A tryptophan on a β-strand, with an arginine close by, was the most distinctive residue of this site on a GIY-YIG domain-containing protein from Pseudomonadota. The binder was an antibody Fv. All structures and outcomes here were computed, so the verdicts reflect predictions and no measured affinity.

Target: MTNLETDWWVYLVRCSDQSLYTGVTTDLVRRVDEHNGRQPGGARYTRARRPVALVWSERCNSRSEAQRQEAAVRRLSRRQKDRLIDHGDPGVSV

Starting Fv: VH: EVQLQQSGPELVKPGASVKISCKASGYIFIGYSMNWVKQSHGKSLEWIGDIKSLVGSTSYNQKFKARATLTVDKSSSTAYMELRSLTSEDSAVYYCVKGISNPAAGYKPEVWGTGTTVTVSS VL: DIVMTQSPASLAVSLGQRATISCRASKSLLSNGNNFLHWYQQKPGQPPKLLIYLASNLASGVPVRFSGSGSGTDFTLNIHPVEEEDVATYYCQHDSSKSKTFGSGTKLEIK

Co-folded model of the target and the binder:
Amino acid sequence: MTNLETDWWVYLVRCSDQSLYTGVTTDLVRRVDEHNGRQPGGARYTRARRPVALVWSERCNSRSEAQRQEAAVRRLSRRQKDRLIDHGDPGVSV
Amino acid sequence: EVQLQQSGPELVKPGASVKISCKASGYIFIGYSMNWVKQSHGKSLEWIGDIKSLVGSTSYNQKFKARATLTVDKSSSTAYMELRSLTSEDSAVYYCVKGISNPAAGYKPEVWGTGTTVTVSS
Amino acid sequence: DIVMTQSPASLAVSLGQRATISCRASKSLLSNGNNFLHWYQQKPGQPPKLLIYLASNLASGVPVRFSGSGSGTDFTLNIHPVEEEDVATYYCQHDSSKSKTFGSGTKLEIK
């Protein structure tokens, strides 16, 4: 634990058709750019549904924690995912 | 309207334990981590640890890891911090702090709890 | 572990002038294109309140007379013009997935 420090992120993007895509990454900016085609990579699901916007993320201290969070987020209903995206500040629009 | 209401002040004897509650409202509890921070009188702030509300995973400051336990109750949107084997050096105000992210603004502003004063009598 | 060195410990500034508070980290806080350094204000009897996040971004509801700058290891909080309501203690904080470390604080007073 003392010699390596790598941030992992679990995230949701909202696609052009309003669907949500869940993923993990070490670099949110690069990953969103990949999904939007601003650099190579991305995913088949999001490629068909560009542009996408980052709507939620949480920092994790390991790959395994991020993967557990990703699995938990994927099991949430759409209503629950929408509530995650609510930042607990109802007066703020995105 | 985000509010973190903490339990009231505690007066305890050395060697005892204390368990502080932090009731969250005005946001989706499972979507954010909860952090705990100690502030000794007239001193800087120390991070104790955090808990990811969705899966219950924890990270601790090494200084506190042997004596602190962070938990959540998702059904009541309440986070808890238990601190064991108290000494006079544990006399402090303890805060819960909602962790956040906001893709549109980078980070959403953190929200701090009301604070819980713990006094360990010698 | 990252050491955060904050200076000065106290600062007295005339109304309308500029207050400058420094924070230095023992290693770079730049990660994935962001500087993970935040500034907090704590008024007497209140919990801390976020002012600046990720070195330079103003938190919601914070007046524009507060600004943050710096990158890597050296960071600055500026308050201009200083107003009476700014009497408080200011803290910098490093934030990472494994540790969160606060500076020792700077007490701002009006002279």

Numbering runs sequentially along each chain. Binder residues are marked VH or VL, and unmarked residues belong to the target.

## Mutant 1: CDR-H3

VH p.Ser101Asn left computed binding about level. The serine had grazed the strand at Trp56, Ser57 and Glu58, and the asparagine only brushed Trp56 and Ser57. Its longer polar side chain found no hydrogen-bond partner there, and the starting Fv remained the working design.

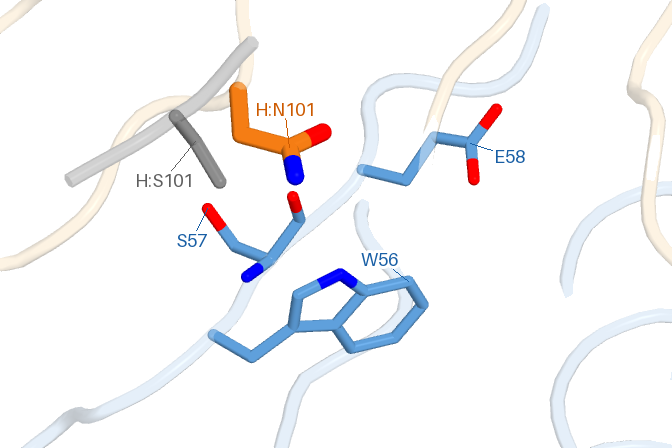
VH p.Ser101Asn beside Trp56, Ser57 and Glu58, with the old side chain gray, the new one orange and target residues blue. Throughout, dashed lines are the polar contacts of just the one model drawn; the text follows the consensus of the predictions, so the two can differ.

## Mutant 2: CDR-H2

VH p.Leu54Tyr with VH p.Ser57Arg gave a poorer predicted binder and was dropped. VH Leu54 had rested on Ala72, while VH Ser57 hydrogen-bonded to Glu65 on the same helix. The mutant could not be placed reliably, so its contacts are unknown. Either larger side chain may have crowded the helix.

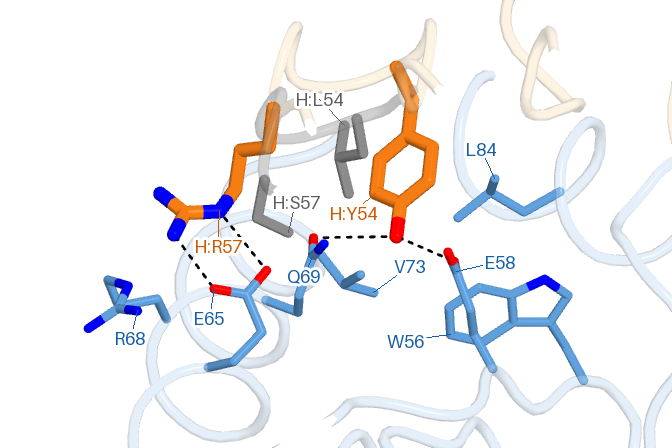
VH p.Leu54Tyr and VH p.Ser57Arg, with target residues including Glu65, Arg68, Gln69 and Val73.

## Mutant 3: CDR-H1 and CDR-L3

VH p.Gly26Ser with VL p.Ser97Tyr scored alongside the working design and was not kept. VH 26 lost a faint touch on Pro90. The tyrosine traded the serine's hydrogen bond to Asp7 for one to Glu5, keeping Asn61 and reaching Thr6 but leaving Arg59. The Fv moved, taking VH Ile28 off Arg83 and VH Ser33 off Glu58, so gains and losses may have cancelled.

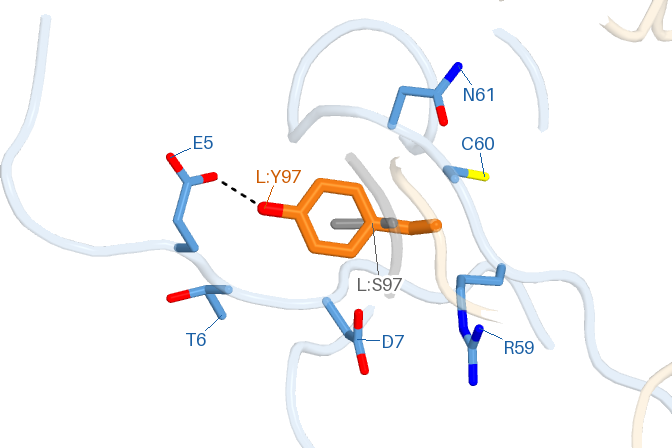
VL p.Ser97Tyr among Glu5, Thr6, Asp7, Arg59 and Asn61.

## Mutant 4: CDR-H3 and CDR-L3

Computed binding held steady with VH p.Tyr107Phe and VL p.Ser96Thr, and neither was adopted. Neither ring at VH 107 engaged the target consistently. VL 96 still skimmed Arg59 but no longer Glu5, and VL Asn32 left Asp27 as the pose changed. Both were conservative swaps at marginal positions.

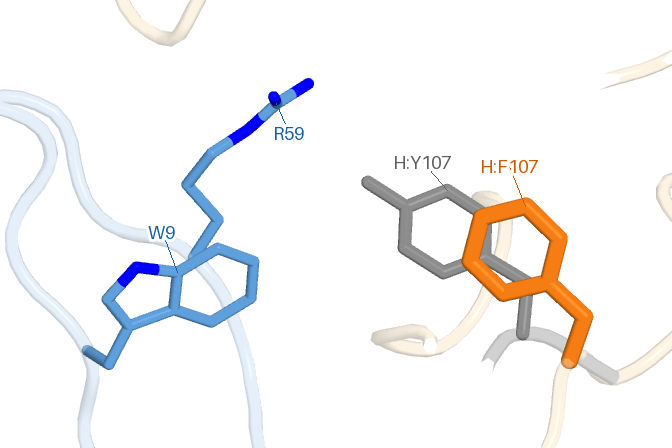
VH p.Tyr107Phe, shown with Trp9 and Arg59.

## Mutant 5: CDR-L3

VL p.Lys98Arg was an equivalent predicted binder, so the lysine stayed. Both positive side chains lay against acidic Glu5. The arginine added a hydrogen bond to the Asn61 backbone, with no evident benefit.

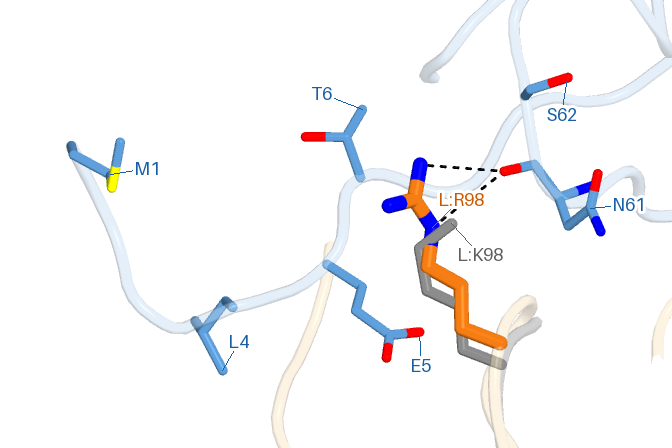
VL p.Lys98Arg near Glu5 and Asn61.

## Mutant 6: CDR-H1 and CDR-L3

Together, VH p.Ile28Leu, VH p.Ser33Gly and VL p.Asp95His scored level with the working design and were set aside. The leucine spread from Arg83 onto Gln80 and Leu84, and the glycine kept the backbone hydrogen bond to Glu58. The histidine gave up the aspartate's salt bridge to Arg59. In a shifted pose, VH Tyr27 met His87 and VH Pro103 met Trp9, while VH Ser59 lost Asn61. Extra packing perhaps offset the lost polar bonds.

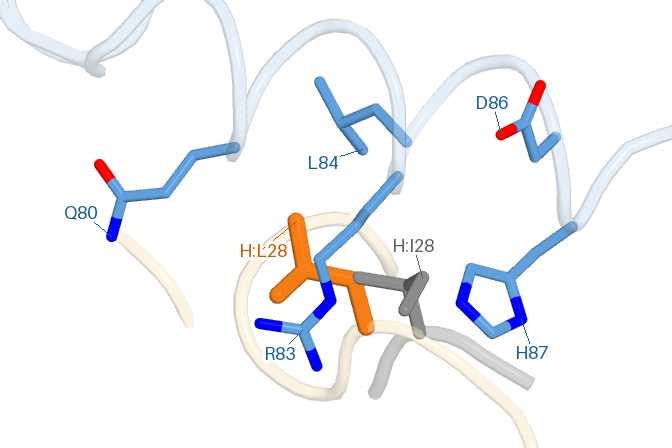
VH p.Ile28Leu beside Gln80, Arg83 and Leu84.

## Mutant 7: CDR-L1

With VL p.Phe36Trp, computed binding went up, and this became the working design. The tryptophan lay against Trp9 and Arg59, as the phenylalanine had. Its broader ring probably covered them better, since an indole suits both an aromatic neighbour and arginine's flat, charged end. Elsewhere, VL Lys98 reached Leu4 and VL Asn32 left Asp27.

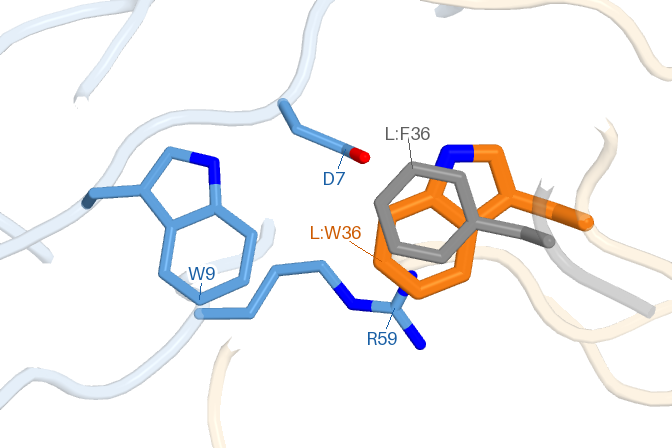
VL p.Phe36Trp with Asp7, Trp9 and Arg59.

## Mutant 8: CDR-H1 and CDR-H2

VH p.Ile28Phe with VH p.Val55Ile was expected to be a stronger binder, and both were carried forward. The isoleucine at VH 28 had touched Arg83 and His87, whereas the ring lay across Gln80, Arg83 and Leu84. VH 55 extended from Gln69 to Arg68. VH Ala105 and VH Lys108 picked up Val55 and His87 respectively, while VH Ser33 lost its bond to Glu58. Added nonpolar surface on the helices plausibly helped, though neither swap was tested alone.

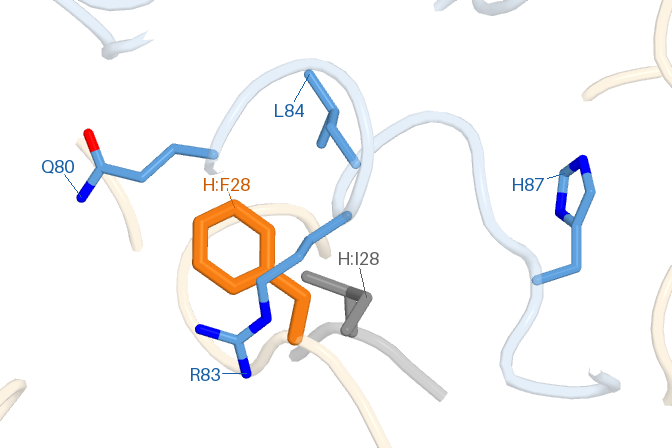
VH p.Ile28Phe with Gln80, Arg83, Leu84 and His87.

## Mutant 9: CDR-H3

Tried on this newer background, VH p.Ser101Asn made no real difference to computed binding. The serine skimmed Ser57, and the asparagine skimmed Trp56 too, again without a firm hold. The serine was retained.

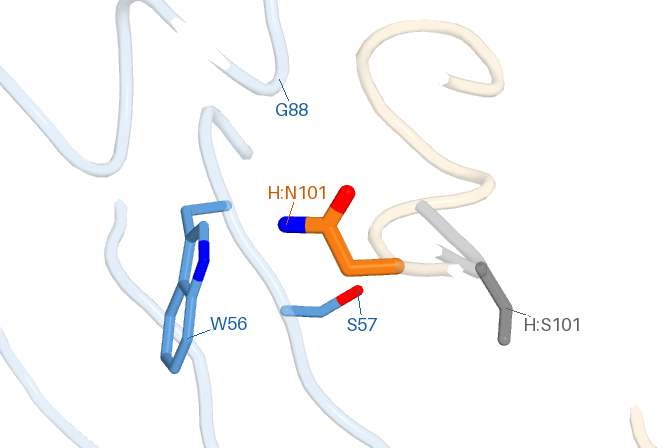
VH p.Ser101Asn near Trp56, Ser57 and Gly88.

## Mutant 10: CDR-H1 and CDR-L3

VH p.Ser33Leu plus VL p.Asp95Gly scored below the working design and was discarded. The leucine pressed on Glu58 and Gly91, where serine had only grazed Glu58. The glycine kept a backbone hydrogen bond to Arg59 but lost the salt bridge. The Fv shifted, bringing VH Asn35 onto Val94 and ending a like-charge approach of VL Lys100 to Arg59. The missing bridge is a suspect, but mutant 6 lost it with no net cost, so leucine against an acidic residue may also have mattered.

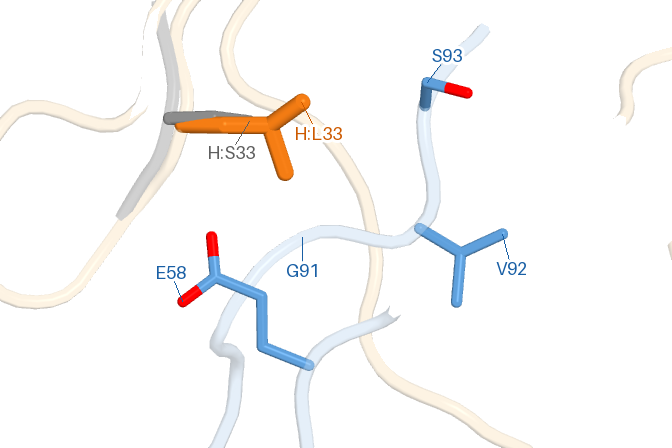
VH p.Ser33Leu beside Glu58 and Gly91.

## Mutant 11: CDR-H1 and CDR-H3

VH p.Tyr32His, VH p.Pro103Ile and VH p.Ala105Ser produced a better predicted binder, which took over as the working design. VH 32 exchanged a hydrogen bond to the Leu84 backbone for packing on His87, which VH Tyr27 also reached and VH Lys108 left. The isoleucine settled on Ile85 and His87, where proline had made no lasting contact. VH 105 let go of Val55, but VH Ala104 now packed there and bonded to it backbone to backbone. Removing proline may have let the loop fit the strand, although the credit belongs to the set.

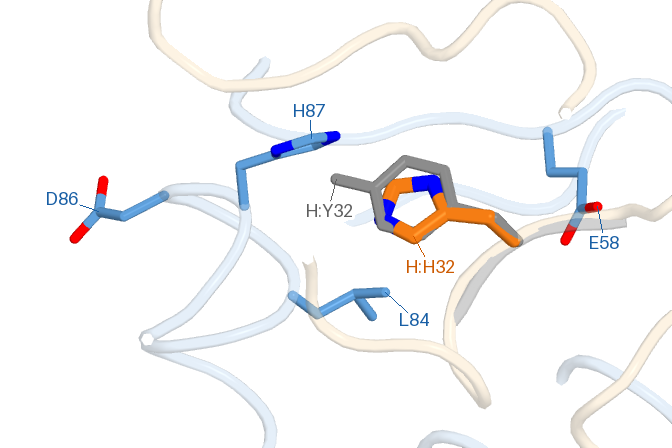
VH p.Tyr32His with Glu58, Leu84, Asp86 and His87.

## Mutant 12: CDR-H3 and CDR-L3

Computed binding went down with VH p.Ala104Val, VL p.Ser96Phe and VL p.Lys98Ile, so none was kept. The alanine had nestled against Val55 and Ile85, with backbone hydrogen bonds to both, while the valine touched only the target's Leu54. The phenylalanine merely brushed Asn3, Asp7 and Arg59. The isoleucine packed on Asn61 but lost the lysine's backbone bond there and its Glu5 contact. As the pose moved, VH Ile55 gained a bond to Arg68, but VL Asn32 and VL Ser97 lost theirs. Valine may have been too bulky, though the other swaps could equally be responsible.

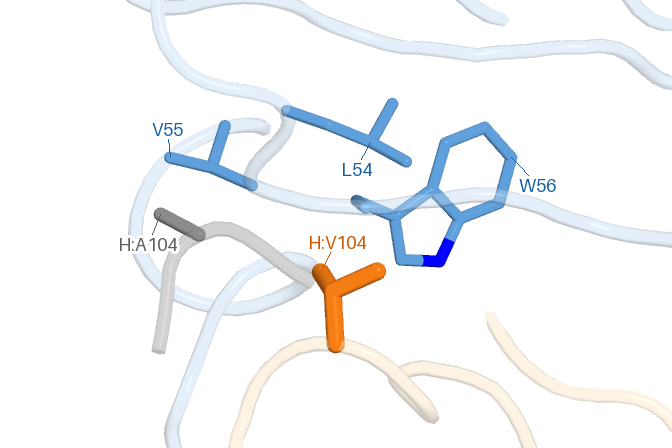
VH p.Ala104Val with the target's Leu54, Val55 and Trp56, the old binder laid onto the new pose.

## Mutant 13: CDR-L1

VL p.Asn32Ser scored on a par with the working design, which kept its asparagine. Both residues packed against Trp9 and Leu28 and bonded to the Leu28 backbone. Serine added a hydrogen bond to Trp9, and VL Ser97 touched Asn61, but either small polar residue apparently served.

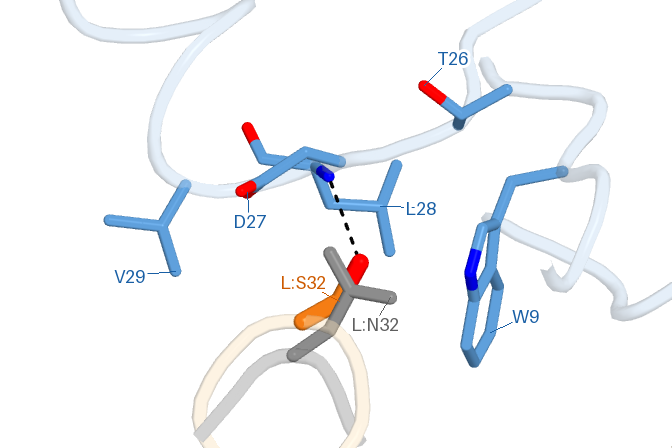
VL p.Asn32Ser beside Trp9 and Leu28.

## Mutant 14: CDR-L1

VL p.Lys27Leu left computed binding essentially unchanged and was not taken up. The lysine, salt-bridged to Glu5 at the start, no longer had a consistent partner. Leucine only grazed Met1, Thr2 and Asn3, probably burying little surface.

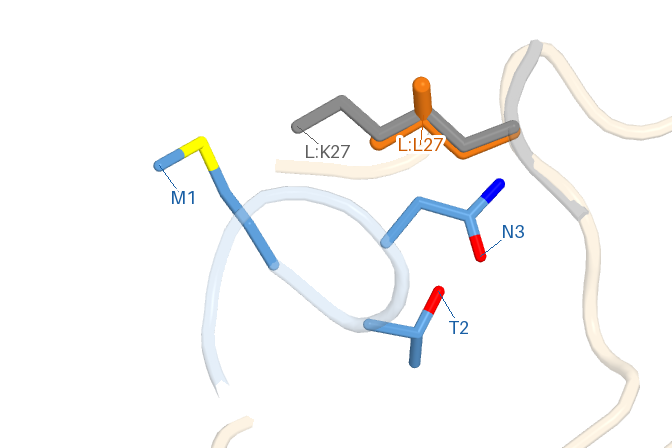
VL p.Lys27Leu near Met1, Thr2 and Asn3.

## Mutant 15: CDR-L1

VL p.Trp36Leu was expected to be a weaker binder, and the tryptophan stayed. Leucine lost both Trp9 and Arg59 and just skimmed Asp7. The Fv repositioned, gaining hydrogen bonds from VH Ser33 to Glu58 and VH Asp50 to Asn61, but separating VH Ala104 from the Ile85 backbone, VL Ser31 from Asp7 and VL Asn32 from Trp9. Together with mutant 7, this suggested that a broad aromatic face mattered here, beyond simple hydrophobicity.

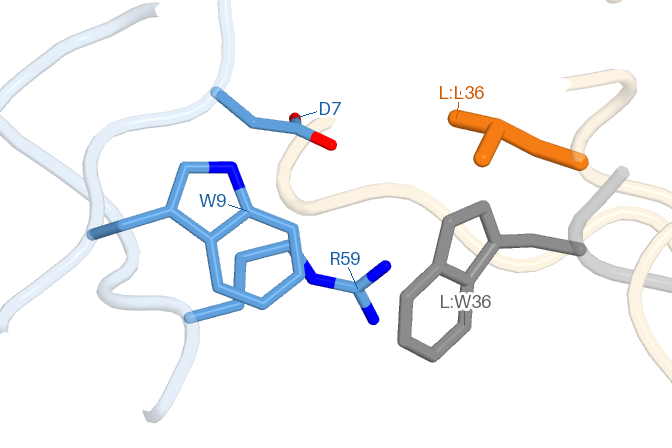
VL p.Trp36Leu with Asp7, Trp9 and Arg59.

## Mutant 16: CDR-L1

VL p.Lys27Asn proved a comparable predicted binder and was not retained. Neither side chain held the target, and at His87 VH Lys108 replaced VH Tyr27. Charged, nonpolar and neutral polar residues had all fared alike at VL 27.

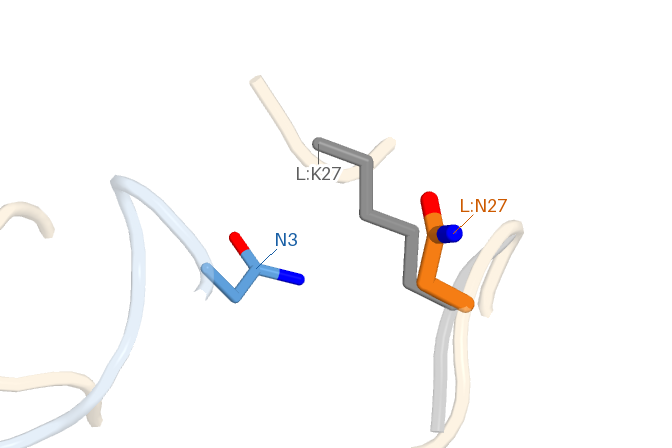
VL p.Lys27Asn, shown with Asn3.

## What the target wants

The best design was mutant 11, which scored far above the start and had a confidently modelled interface. It carried VL p.Phe36Trp and VH p.Ile28Phe, p.Tyr32His, p.Val55Ile, p.Pro103Ile and p.Ala105Ser.

Final Fv: VH: EVQLQQSGPELVKPGASVKISCKASGYFFIGHSMNWVKQSHGKSLEWIGDIKSLIGSTSYNQKFKARATLTVDKSSSTAYMELRSLTSEDSAVYYCVKGISNIASGYKPEVWGTGTTVTVSS VL: DIVMTQSPASLAVSLGQRATISCRASKSLLSNGNNWLHWYQQKPGQPPKLLIYLASNLASGVPVRFSGSGSGTDFTLNIHPVEEEDVATYYCQHDSSKSKTFGSGTKLEIK

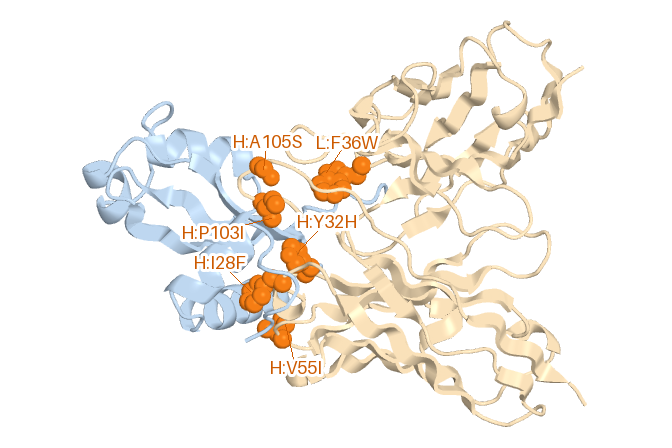
The final complex, with the target pale blue, the binder pale orange and side chains that differ from the start as orange spheres.

The predictions most clearly favored a large aromatic at VL 36, over Trp9 and Arg59. Tryptophan there was the only improvement isolated to one swap. In combination, they favored nonpolar packing by VH Phe28 on Gln80, Arg83 and Leu84, by VH Ile55 on Arg68 and Gln69, and by VH Ile103 on Ile85 and His87, with VH His32 also against His87.

The favored model kept a small residue at VH 104, its backbone bonded to Val55 and Ile85. Polar partners completed the interface: VH Lys52 and VH Ser57 for Glu65, VL Asp95 for Arg59, and VL Ser31 and VL Ser97 for Asp7.

The predictions argued against leucine at VL 36. Less specifically, they disfavored enlarging VH 54 and VH 57 together, pairing VH Leu33 with VL Gly95, and adding bulk at VH 104 alongside hydrophobic swaps in CDR-L3. The swaps tried at VH 101 and VL 27 offered no predicted gain, nor did an extra hydrogen bond from VL 32 or VL 98.